# Side-chain swaps in a minibinder against a Mucorales TPR-like protein

The target was a TPR-like protein from Mucorales.

Target sequence: MDPEAAYKKGVECREAGNEAFKKGDYPAALSNYYHALLHLRTVGGHHPPNDLKERSNDQLVRIYNNMAAVLAKQEKWNRVLDNATKAREIDENNLKSKFRQGQAHGRMGNVDKAKELLNEVLAKDPKDAAVKQELALIQQKDKKGQEQVKNAYWGMFDREKK

Starting binder sequence: SENKRVLKRLKKIERALKELIKIAPEEIKEAIEKILALIDIAEMAVDDHEKILDKIIDKALKRLNKVIKESPELREELEEVRRELEEIRER

Folding the sequences together gives this model.
């Protein structure tokens, strides 16, 4: 297949995945994103033009981020992390991908890593409400965890925290 | 689970292909890299969609069969990869 035709087909599949995602049809969204990956990850003969490689990489980052967003709706956090990590292997400084890594780590209980990533995103975009919301959720979990430790501690003395 | 066994086999194939790229003649490295890309996508798809996984494996087998015909120097190694892929397809 002509490399430009394969690129165009990959973009079409990504757009179809986006439409399914808007409708809440997550299986259809992921299926279309996988077809986009099949086209874009195997495009460009022996030595594709630099422009095509750059355009394909931009599309791949968009696809991985959208797949992560779909998987986040499904609360499949280890899969969110995998996809966000693939996006960052292409674009290390992508804020959407870094947010998804932080979100996934936080939801899986990796609090220190989650705070590190989410604070890096917040430093670059201080008004990001989604980042602030995730940090607030992590703080709420930490507060409950501290209360559980303190309750167990006072239970050793047969009394409750004052 | 069957998906965990499939993923383990895909990881084995991935490692094998990465080693073969190191010693492959230049003219087939790109073909092996495209197969490796398909294996990576298959690993992502194991838990999502059995039909798309099967489609990915079929594409990988088609490309692998072509490389095997074109590369006598790595034929036995690539046939081992093919056998592993066929095991996934036959699950």
């Amino acid at each position: 297949m002509d490399p430009e035709a394969a690129y165009k087909k990959g973009v079409e599949c990504r757009e179809a995945g986006n439409e399914a995602f808007k409708k809440g049809d997550y299986p259809a969204a992921l299926s279309n994103y996988y077809h986009a990956l099949l086209h874009l990850r195997t495009v460009g003969g022996h030595h594709p033009p630099n422009d095509l490689k750059e355009r394909s990489n931009d599309q791949l980052v968009r696809i991985y981020n959208n797949m992560a967003a779909v998987l986040a709706k499904q609360e499949k956090w280890n899969r969110v992390l995998d996809n966000a990590t693939k996006a960052r292997e292409i674009d290390e400084n992508n804020l959407k991908s870094k947010f998804r890594q932080g979100q996934a780590h936080g939801r899986m209980g990796n609090v220190d890593k989650a705070k590190e990533l989410l604070n890096e995103v917040l430093a670059k975009d201080p008004k990001d409400a989604a980042v602030k919301q995730e940090l607030a959720l992590i703080q709420q979990k930490d507060k409950k965890g501290q209360e559980q430790v303190k309750n167990a501690y006072w239970g050793m003395f047969d009394r409750e925290k004052k | 689970s069957e998906n965990k066994r499939v993923l383990k086999r895909l990881k084995k194939i991935e490692r094998a292909l990465k080693e073969l790229i190191k010693i492959a003649p230049e003219e087939i490295k790109e073909a092996i890299e495209k197969i490796l890309a398909l294996i990576d996508i298959a690993e992502m798809a194991v838990d999502d969609h059995e039909k798309i996984l099967d489609k990915i494996i079929d594409k990988a087998l088609k490309r692998l069969n072509k490389v095997i015909k074109e590369s006598p120097e790595l034929r036995e190694e690539l046939e081992e990869v093919r056998r592993e892929l066929e095991e996934i397809r036959e699950r």

All structures and effects on binding described here were computed, not measured.

## Design 1: Glu30Asp

Predicted affinity rose with Glu30Asp, in the binder's second helix. Glutamate had rested against Gly45 and His46 in a target loop, hydrogen bonding to the histidine's backbone and side chain. The shorter aspartate kept the packing and the backbone bond. Farther along, the backbone of binder Ala45 gained a hydrogen bond to target Tyr34, and binder Asp48 settled against target Arg79, suggesting that a shorter reach let the helix sit better. This design became the running best.

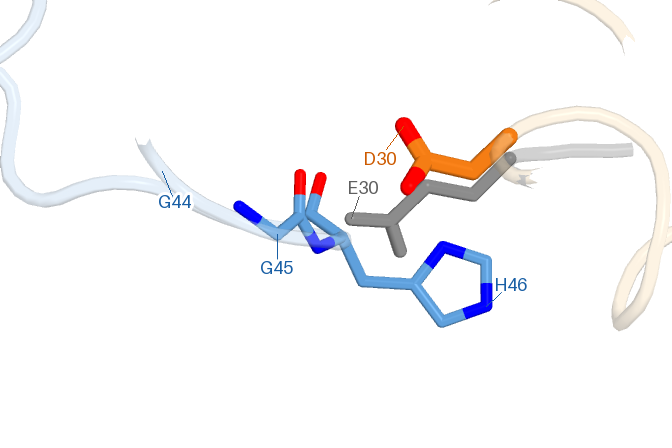
Glu30Asp beside target Gly44, Gly45 and His46, with the old side chain in gray, the new one in orange and target residues in blue. Throughout, dashed lines are the polar contacts of just the one model drawn; the text counts only contacts that most of the models share.

## Design 2: Ala45Phe

Ala45Phe, also in helix 2, was computed to be strongly unfavorable. Alanine had lain against target Tyr34, close enough for its backbone to hydrogen bond to that residue. With phenylalanine, the binder could not be placed reliably on the target. The large ring probably lacked room, and alanine was kept.

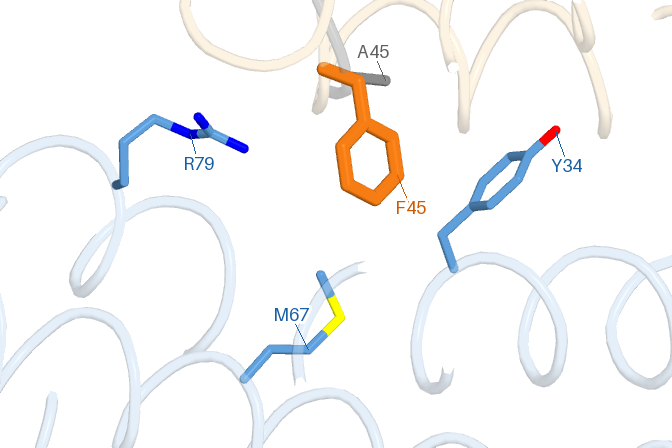
Ala45Phe with target Tyr34, Met67 and Arg79.

## Design 3: Asp48Trp/Arg63Asn

With Asp48Trp/Arg63Asn, predicted affinity fell steeply. Binder Asp48, in helix 2, had made a hydrogen bond to target Tyr34 and a salt bridge to target Arg79, whereas Arg63, in helix 3, had only grazed target Thr42. The new design gave no trustworthy complex. Replacing the well-connected aspartate was the likelier cause, though neither swap was tested alone. Both were dropped.

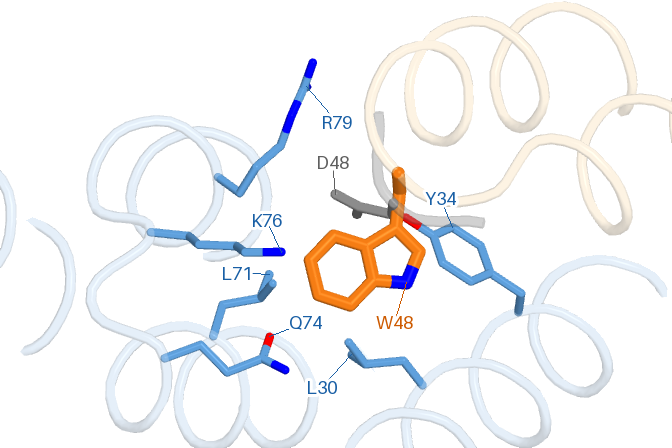
Asp48Trp among target residues including Tyr34, Leu71, Lys76 and Arg79.

## Design 4: Ala37Trp/Arg63His

Predicted binding was greatly reduced by Ala37Trp/Arg63His. Binder Ala37, in helix 2, had sat against target Arg41, while binder Arg63 had made only glancing contact with target Thr42. No dependable binding geometry emerged. Tryptophan may have crowded the target arginine, but a contribution from the histidine could not be excluded. The running best stood.

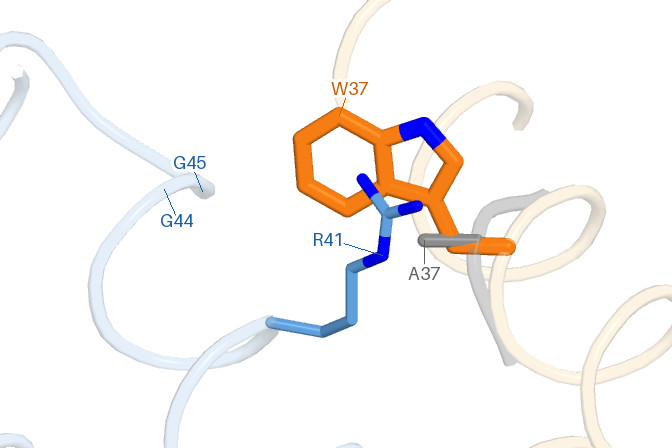
Ala37Trp near target Arg41, Gly44 and Gly45.

## Design 5: Asp40Gln

The helix 2 swap Asp40Gln brought a large fall in predicted affinity. Aspartate had formed salt bridges with target Arg41 and Lys86; neutral glutamine managed only a hydrogen bond to Arg41. Binder Met44 gained contact with target Met67, but binder Ile41 lost its packing and Ala45 its backbone bond with target Tyr34, and binder Asp48 no longer packed against target Arg79. A negative charge between the basic side chains appeared important, and Asp40 stayed.

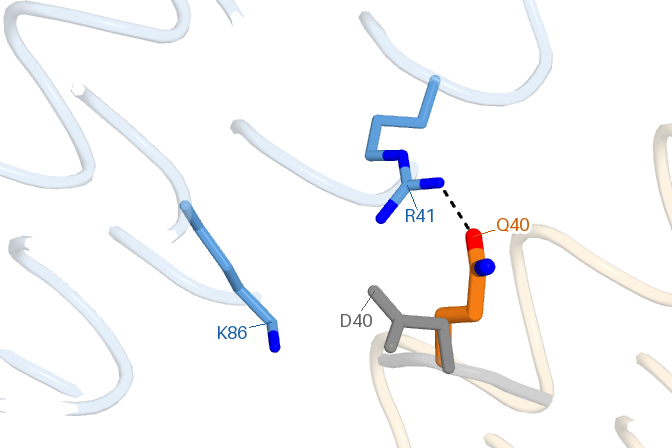
Asp40Gln with target Arg41 and Lys86.

## Design 6: Asp48Gln

Asp48Gln reduced predicted binding. Glutamine still touched target Arg79, but lacked aspartate's salt bridge to it and the hydrogen bond to target Tyr34. That tyrosine also lost its packing with binder Met44 and its bond to the Ala45 backbone. A new backbone bond from binder Val46 to target Arg79 apparently did not compensate, and the swap was set aside.

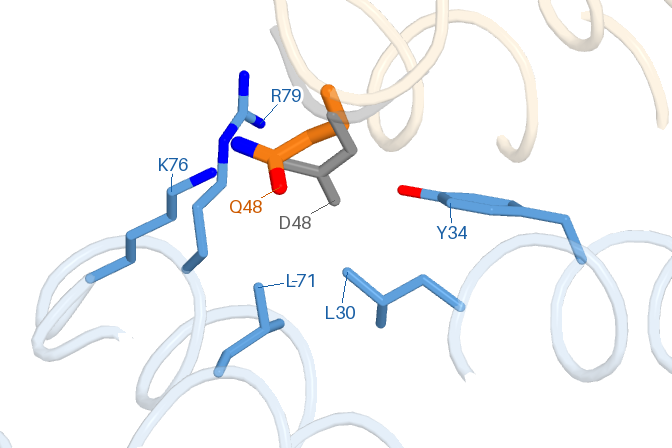
Asp48Gln with target Leu30, Tyr34, Leu71, Lys76 and Arg79.

## Design 7: Ala37Lys/His49Arg

Together, Ala37Lys/His49Arg were computed to be highly unfavorable. Binder Ala37 had contacted target Arg41, and His49, in a binder loop, had brushed target Pro27 and Ser31. The new placement was too uncertain to interpret. Both swaps added positive charge, and lysine next to target Arg41 could have been repelled, although the effects could not be separated. Neither was kept.

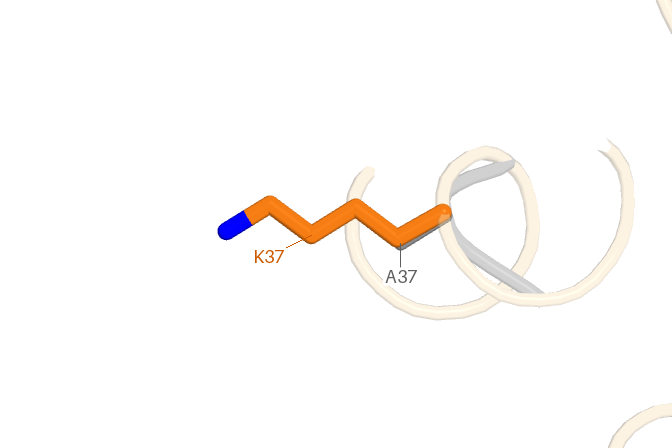
Ala37Lys, with the previous binder superimposed on the new pose and no target residues drawn.

## Design 8: Lys55Glu

Predicted binding was improved by Lys55Glu, in helix 3. Like lysine, glutamate lay against target His35 and hydrogen bonded to it, while binder Leu38 lost contact with target Thr42. These contacts did not explain the gain. Possibly the charge reversal suited a target surface bearing several basic residues. Lys55Glu joined Glu30Asp in the running best.

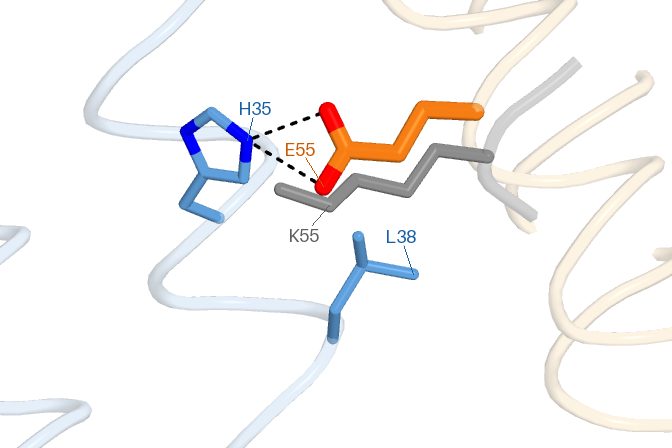
Lys55Glu beside target His35 and Leu38.

## Design 9: Lys34Phe

When Lys34Phe was made in helix 2, predicted affinity fell. Phenylalanine touched target Thr42, as lysine had. However, binder Asp30 lost its packing against target Gly45 and its bond to the target His46 backbone, and binder Ala45 lost its bond to target Tyr34. The rigid ring may have nudged the helix where flexible lysine could adapt. Lysine was retained.

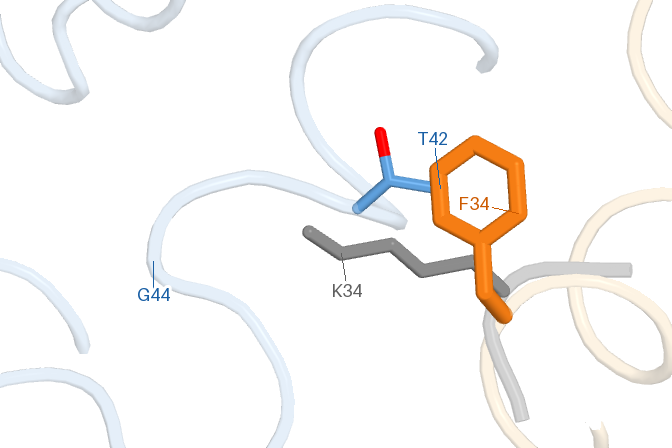
Lys34Phe near target Thr42 and Gly44.

## Design 10: Ala45Pro/Asp48Gly

Ala45Pro/Asp48Gly sharply reduced predicted binding. Both original binder residues had engaged target Tyr34, and Asp48 had also paired with target Arg79. No credible complex was obtained afterward. Proline interrupts helical hydrogen bonding, while glycine adds flexibility and here removed the carboxylate, so either could have been responsible. The pair was discarded.

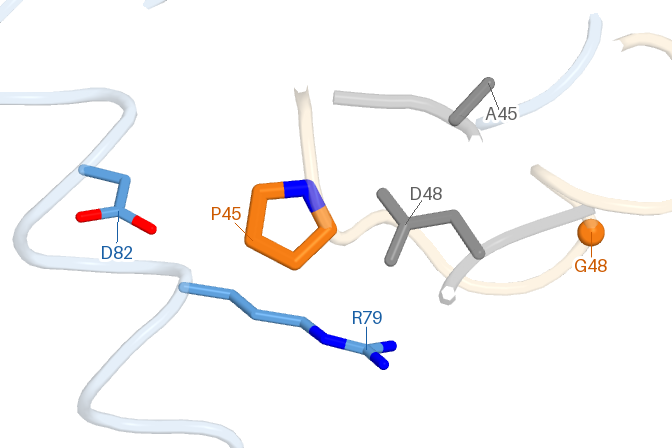
Ala45Pro/Asp48Gly with target Arg79 and Asp82, the previous binder superimposed on the new pose.

## Design 11: Ala45Val

Predicted binding was essentially unchanged by Ala45Val. Valine still lay against target Tyr34, though without the backbone hydrogen bond. Binder Ile41 and Asp48 stopped packing against that ring, and binder Met44 lost its backbone bond to target Arg79. In exchange, Asp48 gained a salt bridge to target Lys76, and binder Leu38 and Arg63 met target Thr42. The position seemed able to absorb a modest increase in size, though not phenylalanine. The running best kept alanine.

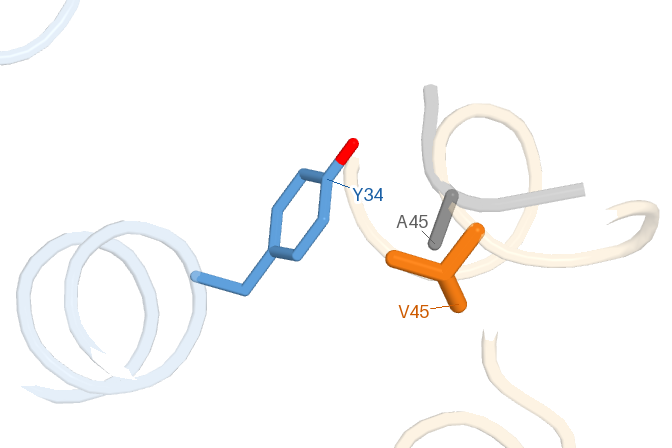
Ala45Val beside target Tyr34.

## Design 12: Asp40Asn/Ile56Tyr

Predicted affinity fell a long way with Asp40Asn/Ile56Tyr. Binder Asp40 had bridged target Arg41 and Lys86, and Ile56, in helix 3, had rested on target Leu38. The variant had no well-defined position on the target. Losing the charge was a plausible cause, given Asp40Gln, but the bulky tyrosine might also have interfered. Neither swap went forward.

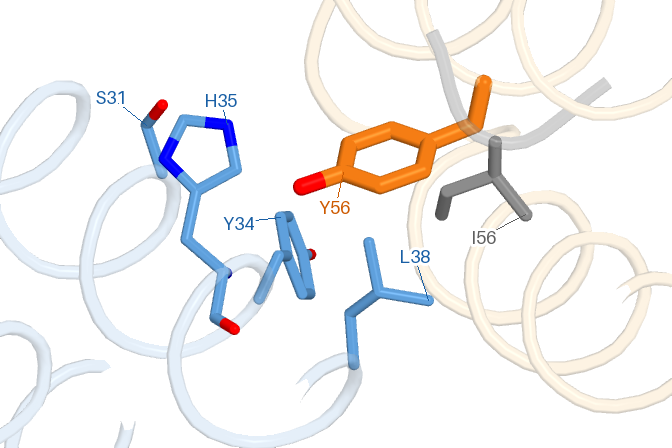
Ile56Tyr with target Ser31, Tyr34, His35 and Leu38.

## Design 13: Asp48Leu

Asp48Leu was computed to be very unfavorable. Leucine retained contact with target Arg79, but its hydrocarbon side chain could supply neither the salt bridge nor the hydrogen bond to target Tyr34. Binder Met44 lost its packing against target Tyr34 and Leu37, and the backbone bond from binder Ala45 disappeared. Target Arg79 picked up the binder's Val46 backbone and Asp47 side chain instead. The larger penalty than with glutamine suggested that polarity mattered as well as charge. Aspartate remained.

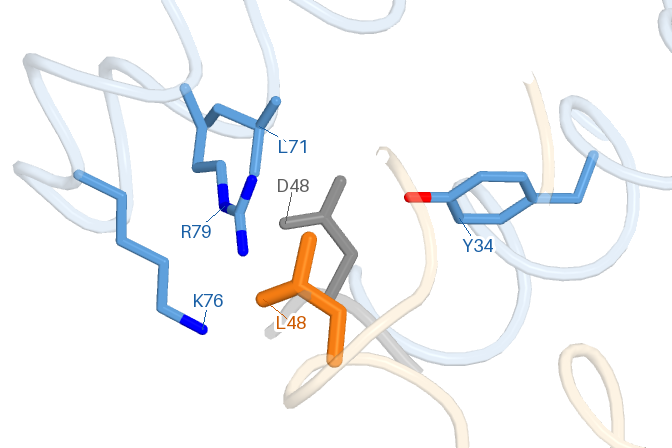
Asp48Leu with target Tyr34, Leu71, Lys76 and Arg79.

## Design 14: Ala37Asp

Ala37Asp left predicted affinity about level. Alanine had only skimmed target Arg41 in the running best, whereas aspartate formed a salt bridge with it, and binder His49 gained contact with target Pro27. Meanwhile, binder Asp30 lost its hold on target Gly45 and the His46 backbone, and binder Lys34 parted from target Thr42. The gains and losses may have cancelled, and the swap was not adopted.

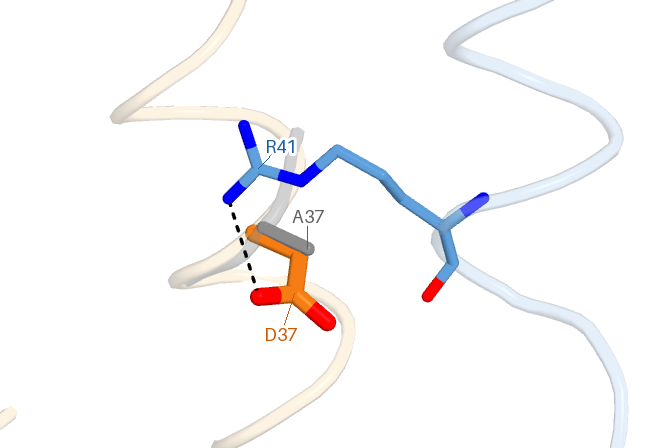
Ala37Asp beside target Arg41.

## Design 15: Asp48Tyr

Predicted binding was reduced with Asp48Tyr. The new ring lay against target Leu30 and Tyr34, and the residue hydrogen bonded to the backbone of target Pro27, but aspartate's links to target Arg79 and its bond to Tyr34 were gone. Binder Met44 and Ala45 lost the same contacts as with leucine. Tyrosine's new interactions perhaps softened the loss without replacing the carboxylate. The running best was unaltered.

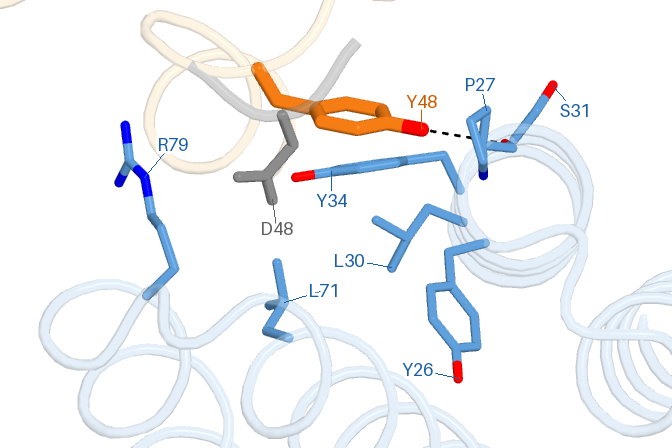
Asp48Tyr among target residues including Pro27, Leu30, Tyr34 and Arg79.

## Design 16: Ala16Ile/Ile56Thr

The combination Ala16Ile/Ile56Thr was computed to be favorable. Binder position 16, in helix 1, had no consistent target contact before or after. Threonine at 56 preserved the contact with target Leu38. The binder's own Leu38 returned to target Thr42, while binder Glu55 lost its packing against target His35 but kept the hydrogen bond. Isoleucine might have firmed up the binder's fold, or the smaller threonine might have eased the fit; the contacts did not settle this. Both swaps entered the running best.

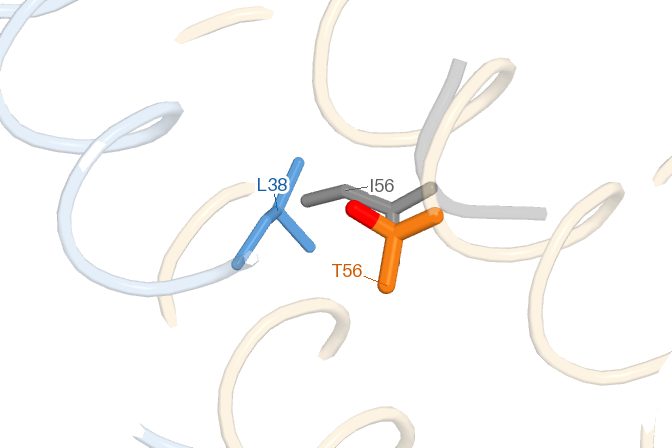
Ile56Thr beside target Leu38.

## Design 17: Glu26Asp/Leu38Ile

With Glu26Asp/Leu38Ile, both in helix 2, predicted binding was about the same. Binder Glu26 had scarcely reached target His46, and aspartate made no lasting contact. Isoleucine took over leucine's contact with target Thr42, and binder Ile52 gained one with target Ser31. These conservative swaps seemed to preserve the local chemistry, and they were not carried forward.

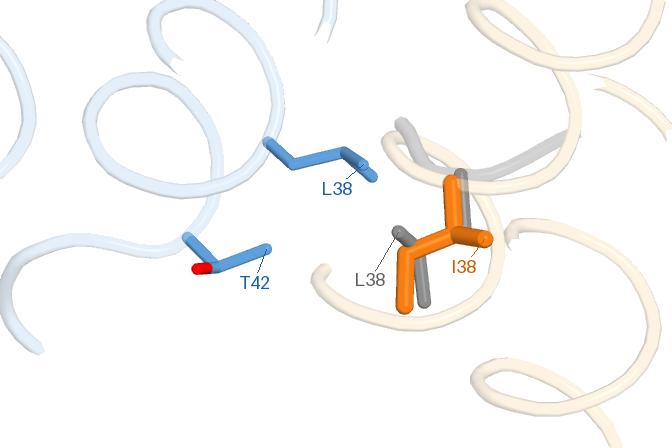
Binder Leu38Ile with target Leu38 and Thr42.

## The final design: Ala16Ile/Glu30Asp/Lys55Glu/Ile56Thr

Design 16 was the best overall, with predicted binding greatly improved over the start and a confidently modelled interface.

Final binder sequence: SENKRVLKRLKKIERILKELIKIAPEEIKDAIEKILALIDIAEMAVDDHEKILDETIDKALKRLNKVIKESPELREELEEVRRELEEIRER

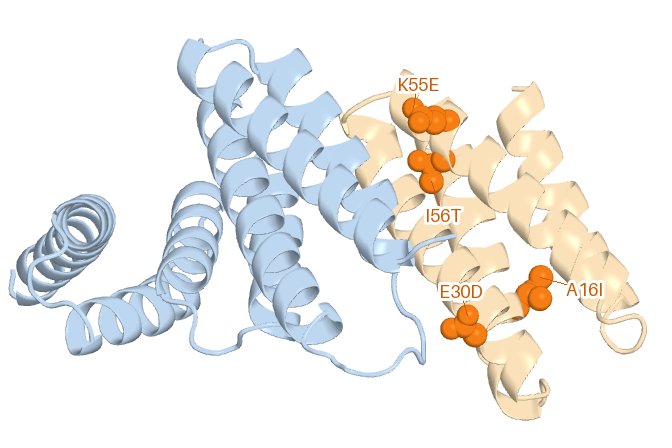
The whole final complex, with the target in pale blue, the binder in pale orange and side chains that differ from the start as orange spheres.

## What the predictions favored

The clearest preference was for aspartate at binder positions 40 and 48. Asp40 paired with target Arg41 and Lys86, while Asp48 linked target Tyr34 and Arg79. Every design that removed either charge had lower predicted affinity, whether the replacement was polar, aliphatic or aromatic.

Between these anchors, nonpolar binder residues Ile41, Met44 and Ala45 gathered around target Tyr34, joined by Ile52 from helix 3. Only position 45 was varied, and the predictions favored a small side chain there, alanine or valine.

Around this center, they favored aspartate over glutamate at binder position 30, facing the target's Gly45–His46 loop, and glutamate over lysine at 55, facing target His35. Binder Ile16 and Thr56 were supported only as a pair. Binder position 37 accepted alanine or aspartate, with no net predicted benefit from the added salt bridge.

The predictions argued against neutralizing either acidic anchor or placing phenylalanine at binder position 34 or 45. With less certainty, because they were tried only alongside other swaps, they also argued against tryptophan or lysine at 37, proline at 45 and tyrosine at 56.